The target was UPF0235 protein TVNIR_1335 from Thioalkalivibrio, or possibly one domain of it, and the binder was a nanobody, numbered here sequentially along its chain. Nothing was measured in a lab: every structure and outcome came from computation.

Target sequence: MTAAPLPRLLQVRVKPGARVSELRPGDDGTWIARVKAPPVDGRANDELVALIARQFGVARRQIRIRRGASGRSKWVEVAD

Starting design: EVQLVESGGGLVQAGGSLRLSCVASGITVRDSTLAWYRQPPGNERDWVATIRGTTLYYADSVKGRFTVSRDNAKNTLYLQMNSLEPEDTATYYCWDIGRRIWGQGTLVTVSS

Structure prediction before any mutation:
Amino acid sequence: MTAAPLPRLLQVRVKPGARVSELRPGDDGTWIARVKAPPVDGRANDELVALIARQFGVARRQIRIRRGASGRSKWVEVAD
Amino acid sequence: EVQLVESGGGLVQAGGSLRLSCVASGITVRDSTLAWYRQPPGNERDWVATIRGTTLYYADSVKGRFTVSRDNAKNTLYLQMNSLEPEDTATYYCWDIGRRIWGQGTLVTVSS
């Protein structure tokens, strides 16, 4: 299997209602996203997609958010 | 084994310039998605810039002052930092996003 230049699946812990919009790597291989949008579906997800697109250098259409394993974590796919 | 080694940090006065290097081994810089992050003293790591293919992305706080480039023949990623401010003081890290590999960091101190 060829190693991809980008991870195909990210585990992201999302902290809505923050004062800043940022995405940081966690210590355990997860990502931590702080988003300004409230914890309302759609808007927080849109902000998360924009953060990933900028930091990973990919188009927004390459990014899909899946249901998380828990309510506070999301799985995010990054397609080639 | 994959390794990223940052260098070029140092003490510089505000308004000055500095160029950081990240020498890669075990990967090809041309074919990798690489980023610069920085960690100010006592704070978390902040994203600075990303290069993927020919496309460059910058954090708003550094746009217009910092430039990312690479030299594929030397397998090296660069960060040119101009118009430095005390707020740019941090340890700067090179990061291979796909392989989740960090370098050891290089310290940049900007004095007023």
């Amino acid at each position: 299997m060829t190693a991809a230049p980008l991870p195909r699946l990210l585990q992201v812990r999302v902290k809505p209602g923050a004062r800043v919009s940022e995405l940081r790597p966690g210590d355990d291989g997860t990502w931590i996203a702080r988003v300004k949008a409230p914890p309302v579906d759609g808007r927080a997800n849109d902000e998360l997609v924009a953060l990933i697109a900028r930091q990973f250098g990919v188009a927004r259409r390459q990014i899909r958010i899946r249901r998380g394993a828990s309510g506070r974590s999301k799985w995010v796919e990054v397609a080639d | 084994e994959v390794q990223l080694v940052e260098s070029g940090g140092g003490l510089v006065q505000a308004g000055g310039s500095l160029r950081l290097s990240c020498v890669a081994s075990g990967i090809t810089v041309r074919d990798s998605t690489l980023a610069w992050y920085r960690q100010p003293p006592g704070n978390e790591r902040d994203w600075v810039a990303t290069i993927r293919g020919t496309t460059l992305y910058y954090a708003d706080s550094v746009k217009g002052r910092f430039t990312v480039s690479r030299d594929n023949a030397k397998n090296t990623l660069y960060l040119q930092m101009n118009s430095l401010e005390p707020e740019d003081t941090a340890t700067y890290y090179c990061w291979d996003i796909g392989r989740r590999i960090w370098g050891q960091g290089t310290l940049v101190t900007v004095s007023s």

The starting design sat against a target helix containing Arg54, Gln55 and Phe56. From the nanobody's CDR2, Thr50 and Tyr58 hydrogen-bonded to this helix, while Arg52 and Tyr57 reached Gly57 just beyond it. CDR1 met the target's Leu6, and CDR3 its Phe56 and Gly29. The framework also took part: Trp47 lay against the helix, Tyr37 and Trp102 flanked the target's Pro25, Asp60 formed a salt bridge with its Arg54, and Glu44 and Asp46 paired with its Arg24.

## Step 1: R100A

With R100A, predicted affinity was essentially unchanged. Arg100 in CDR3 had hydrogen-bonded to the backbone of the target's Gly29, whereas alanine made no lasting contact. That bond appeared dispensable, but removing it gained nothing, and arginine stayed.

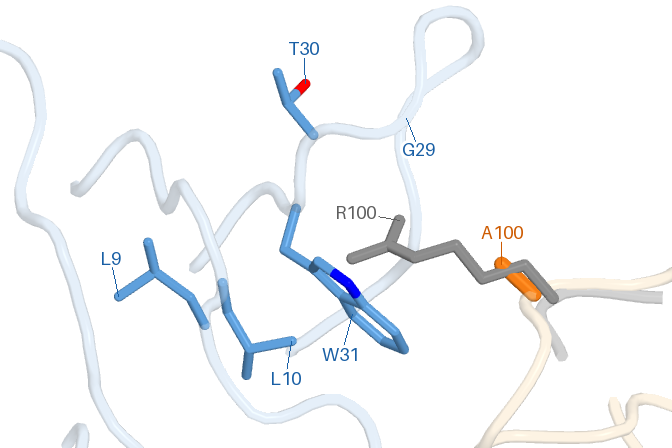
R100A near the target's Gly29 and Trp31, with the old side chain gray, the new one orange and target residues blue. Dashes in these pictures mark polar contacts in a single prediction; the text goes by what most predictions agree on, which may be fewer bonds.

## Step 2: R52Y

R52Y gave a poorer predicted binder. Arg52 in CDR2 had rested against the target's Leu6 and Gly57 and hydrogen-bonded to the Gly57 backbone. The variant could not be placed reliably, perhaps because a rigid ring cannot follow the path of a long, flexible arginine.

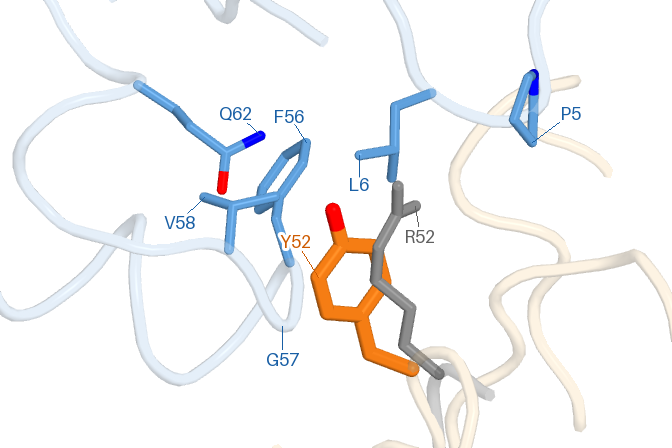
R52Y laid onto the earlier pose, near the target's Leu6, Gly57 and Val58.

## Step 3: T50Y

T50Y ranked lower. Thr50 in CDR2 had fitted against the target's Gln55 and hydrogen-bonded to its backbone. With tyrosine the docking became uncertain, suggesting too little room for a ring so close to the helix.

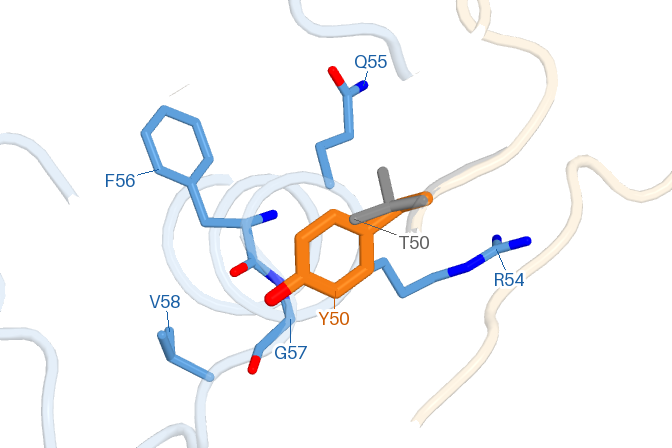
T50Y laid onto the earlier pose, beside the target's Arg54, Gln55 and Phe56.

## Step 4: R52A/Y57F

Predicted affinity was lower with R52A/Y57F, and no dependable pose emerged. Alanine removed the side chain that had reached the target's Leu6 and Gly57. Phenylalanine dropped only the hydroxyl of the binder's Tyr57, which had lain against target Arg54 and Gly57. The first change was chemically more drastic, but their effects were not separated.

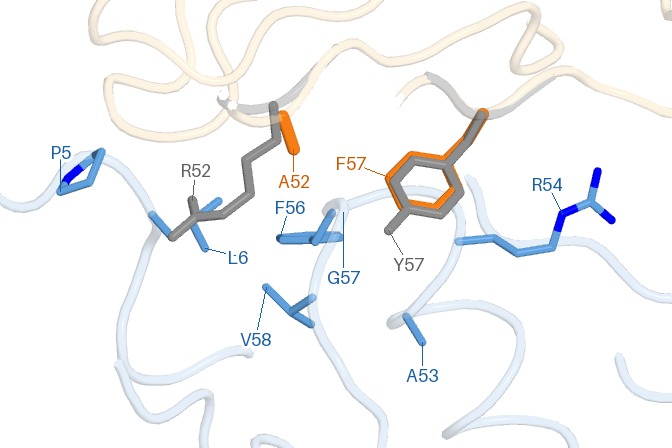
R52A/Y57F laid onto the earlier pose, near the target's Leu6, Arg54 and Gly57.

## Step 5: T50I

The T50I variant was a poorer predicted binder, with no settled position on the target. Isoleucine keeps threonine's branched shape but is larger and lacks the hydroxyl. Either crowding or loss of the hydrogen bond to the target's Gln55 could have been responsible.

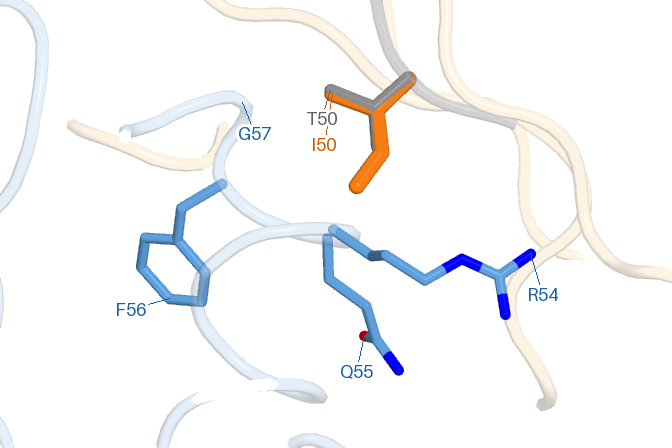
T50I laid onto the earlier pose, next to the target's Gln55 and Phe56.

## Step 6: D31M

D31M ranked below the working design. Asp31 in CDR1 had only grazed the target's Pro5, yet trading its charge for a hydrophobic chain left the pose in doubt. The contacts did not explain this.

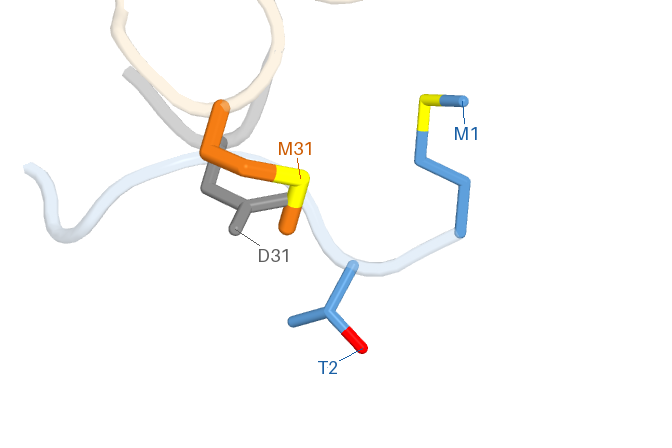
D31M with the target's Met1 and Thr2.

## Step 7: T33D/I97D

T33D/I97D lowered predicted affinity. Thr33 in CDR1 had touched the target's Leu6, and Ile97 in CDR3 its Phe56. The variant had no reliable pose. Burying carboxylates against nonpolar side chains is costly, which may explain the result, though neither substitution was tested alone.

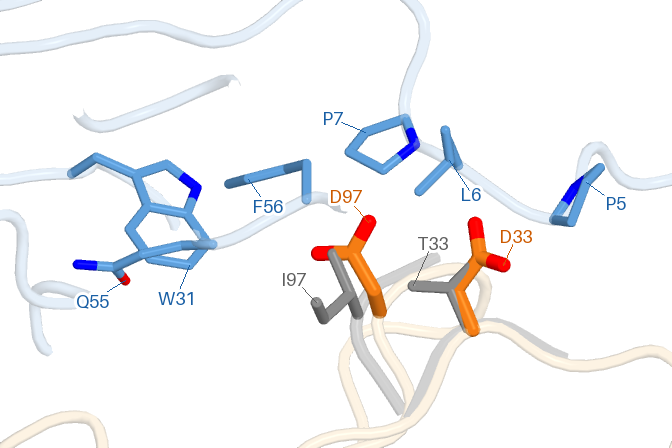
T33D/I97D laid onto the earlier pose, near the target's Leu6, Trp31 and Phe56.

## Step 8: I97P

I97P ranked about level with the working design. The nanobody docked differently, with Pro97 against the target's Asp27, where isoleucine had met Phe56. The tie therefore said little about whether proline suited the original site, and it was not kept.

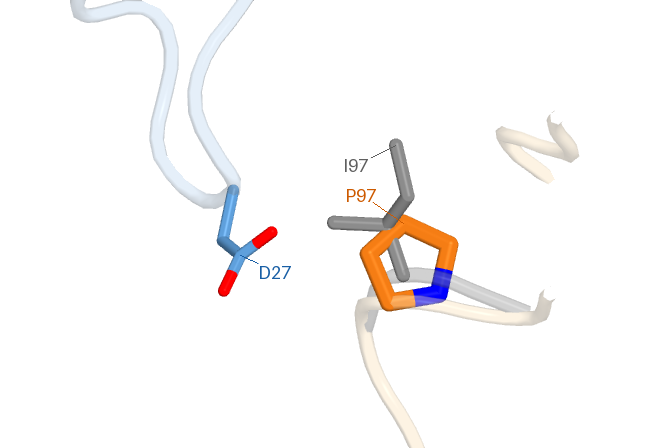
I97P by the target's Asp27, with the old binder laid onto the new pose.

## Step 9: T50H

Predicted affinity fell with T50H, and the binding mode was unresolved. Histidine can form hydrogen bonds, but its ring probably could not reproduce threonine's close approach to the target's Gln55 backbone. Like tyrosine and isoleucine, it was larger than the residue it replaced.

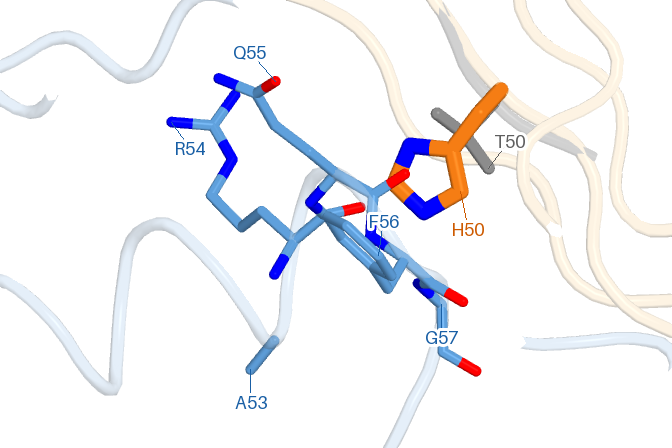
T50H laid onto the earlier pose, beside the target's Ala53 through Gly57.

## Step 10: Y57N

Y57N made a better predicted binder. The CDR2 tyrosine had leaned on the target's Arg54 and Gly57. Asparagine gave up Gly57, stayed against Arg54 and added a hydrogen bond to its backbone. A short amide plausibly suits the end of a helix, where backbone groups lack partners. Y57N entered the working design.

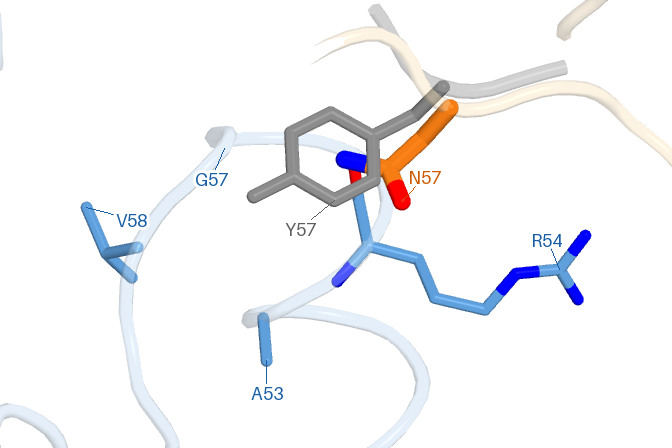
Y57N near the target's Ala53, Arg54 and Gly57.

## Step 11: R52H/R100N

R52H/R100N ranked far lower. In the working design, Arg52 now lay across the target's Leu6, Gly57 and Val58, while Arg100 touched its Gly29 and hydrogen-bonded to its Gly26 backbone. With both shortened, no trustworthy pose remained. The earlier tolerance of R100A pointed toward position 52, without proving it.

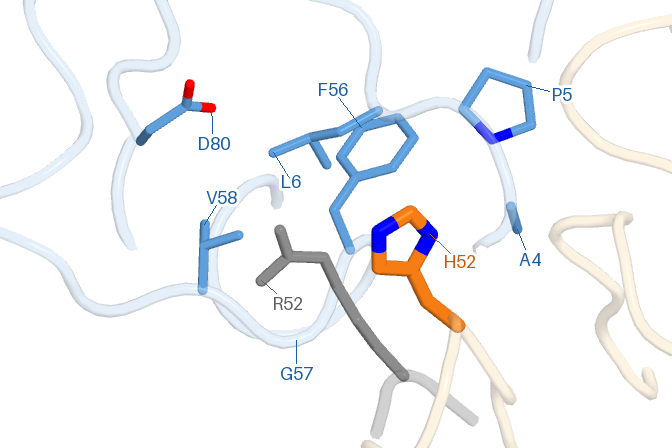
R52H near the target's Leu6, Gly57 and Val58.

## Step 12: R52I

R52I was a much poorer predicted binder and could not be docked with confidence. Although the target's Leu6 and Val58 are nonpolar, hydrophobicity alone did not suffice. Arginine's reach or its charged tip apparently mattered.

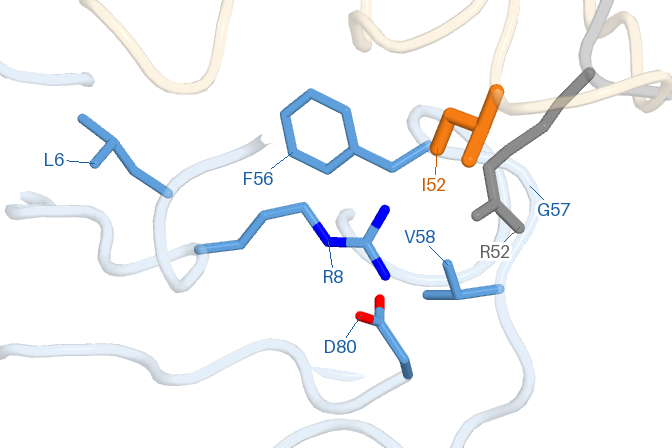
R52I with the target's Leu6, Val58 and Asp80.

## Step 13: R52V

With R52V, predicted affinity was far lower and the pose again uncertain. Valine is shorter still and was unlikely to span the target's Leu6, Gly57 and Val58. Every replacement tried here had lacked arginine's combination of length, flexibility and positive charge.

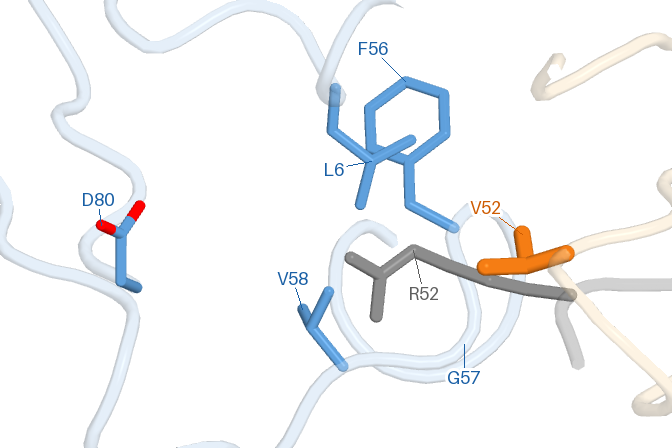
R52V alongside the target's Leu6, Gly57 and Val58.

## Step 14: T54S/R99Y

T54S/R99Y ranked far higher. Position 54 in CDR2 made no persistent target contact as either threonine or serine. In CDR3, Arg99 had touched the target's Ala3, and tyrosine covered both Ala3 and Ala4. Elsewhere, the binder's Thr28 gained a backbone-to-backbone hydrogen bond with target Thr2, Ile97 reached target Trp31, and Arg100 bonded to the backbone of target Thr30.

A flat ring may suit the small, nonpolar alanines better than a charged chain, helping to settle the target's N-terminal stretch. Neither substitution was isolated, however, and both were carried forward.

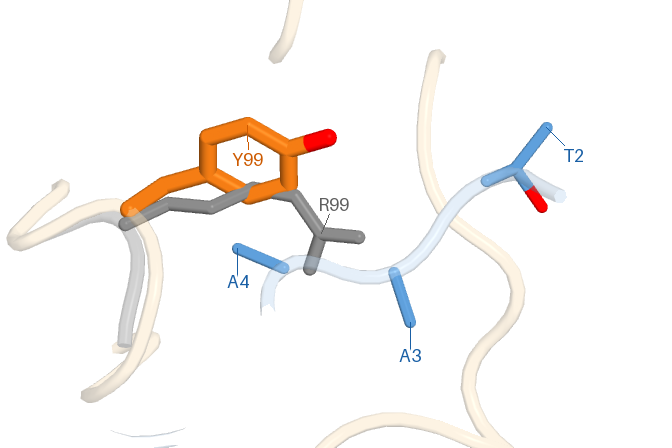
R99Y beside the target's Thr2, Ala3 and Ala4.

## Step 15: I97F

Predicted affinity rose with I97F. Ile97 had sat among the target's Leu6, Trp31 and Phe56, and phenylalanine kept all of these while reaching Gln55. The binder's Trp95 also came against target Trp31. The larger ring probably filled this aromatic-rich patch more fully, outweighing the loss of Arg100's hydrogen bonds to the target's Gly26 and Thr30. The substitution was kept.

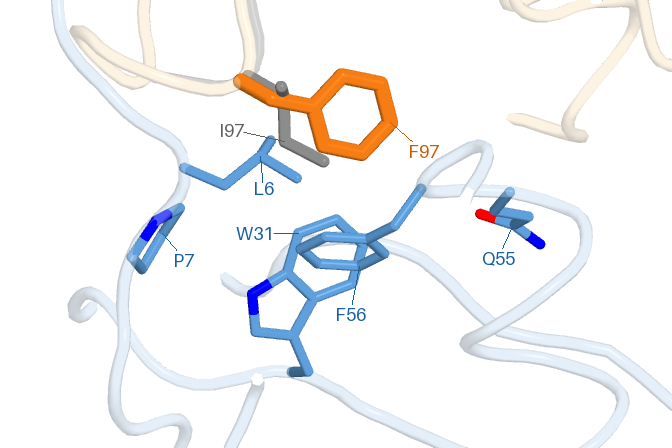
I97F among the target's Leu6, Trp31, Gln55 and Phe56.

## Step 16: G26H

G26H left the ranking about where it was. The binder's Gly26 in CDR1 had just brushed the target's Thr2, and His26 hydrogen-bonded to it through its own backbone. Such bonds at a probably mobile chain end may be worth little, and glycine remained.

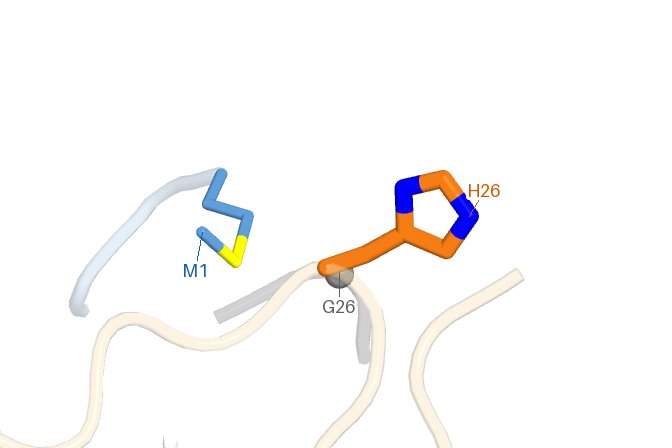
G26H near the target's Met1.

## Step 17: T28R/F97H

T28R/F97H produced a far poorer predicted binder with no credible pose. Thr28 had bonded to the target's Thr2 through backbone atoms, which arginine also has. Histidine put a smaller, polar ring where Phe97 had met the target's Leu6, Trp31, Gln55 and Phe56. That seemed the likelier cause, although the pair was only tested together.

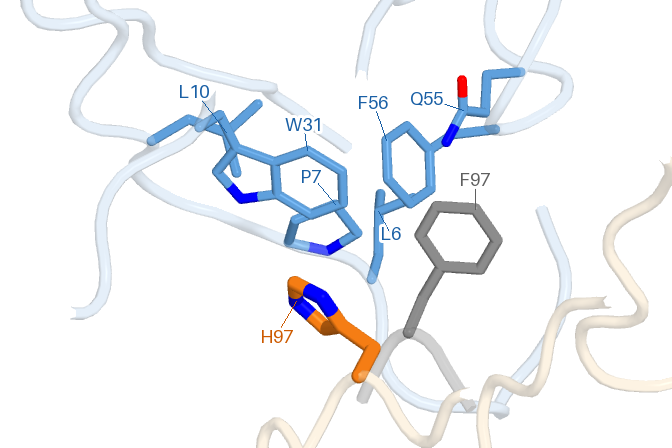
F97H with the target's Leu6, Trp31 and Phe56.

## Step 18: T55P/R100L

Predicted affinity dropped sharply with T55P/R100L. Thr55 in CDR2 had skimmed the target's Gly57, and proline held no regular contact. Arg100 had lightly touched target Pro7 and Gly29, whereas leucine settled against Leu10. The binder's Arg52 also lost target Val58. Proline may have distorted CDR2, or leucine may have drawn the binder out of position. Neither was kept.

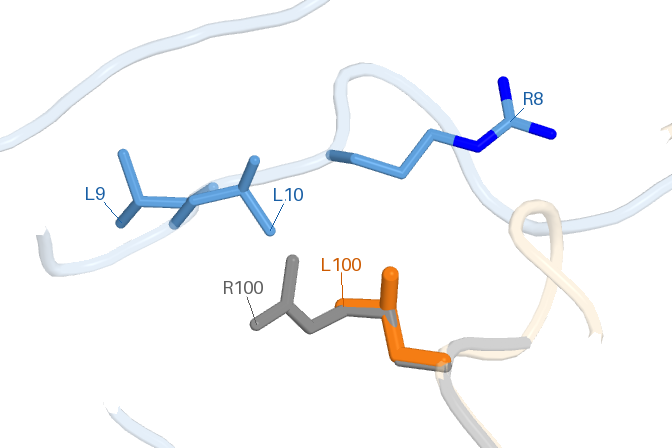
R100L near the target's Arg8, Leu9 and Leu10, with the old binder laid onto the new pose.

## The final design

The best design overall carried T54S/Y57N/I97F/R99Y. It ranked far higher than the start, and its interface was predicted with confidence.

Final design: EVQLVESGGGLVQAGGSLRLSCVASGITVRDSTLAWYRQPPGNERDWVATIRGSTLNYADSVKGRFTVSRDNAKNTLYLQMNSLEPEDTATYYCWDFGYRIWGQGTLVTVSS

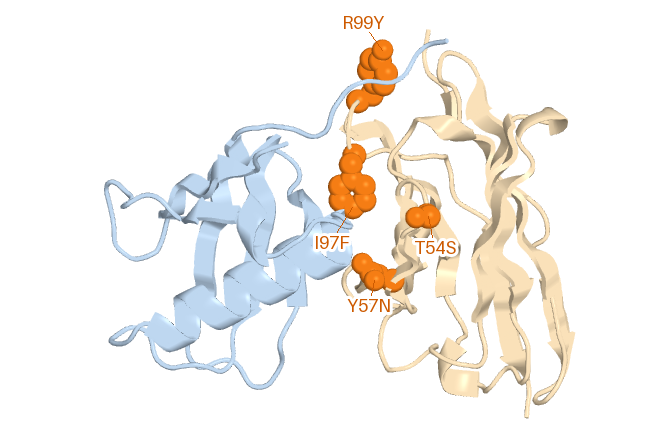
The whole final complex, with the target pale blue, the binder pale orange and side chains that differ from the start as orange spheres.

## What the target wanted

The predictions favored small polar side chains at the end of the target's helix, with the binder's Thr50 bonding to the Gln55 backbone and Asn57 to the Arg54 backbone. They favored arginine at binder position 52, stretched across target Leu6, Gly57 and Val58, and a large nonpolar ring at 97, against target Leu6, Trp31 and Phe56. Tyr99 over the target's Ala3 and Ala4 was favored in company with Ser54.

The framework supplied contacts that were never varied: Tyr37 and Trp102 at the target's Pro25, Trp47 along the helix, and salt bridges from Glu44 and Asp60 to target Arg24 and Arg54.

The predictions argued against enlarging Thr50, replacing Arg52 or putting methionine at 31. Less certainly, since these came in pairs, they disfavored charged or polar side chains at 97, aspartate at 33, and Pro55 with Leu100. Peripheral hydrogen bonds from binder positions 26 and 100 appeared to count for little.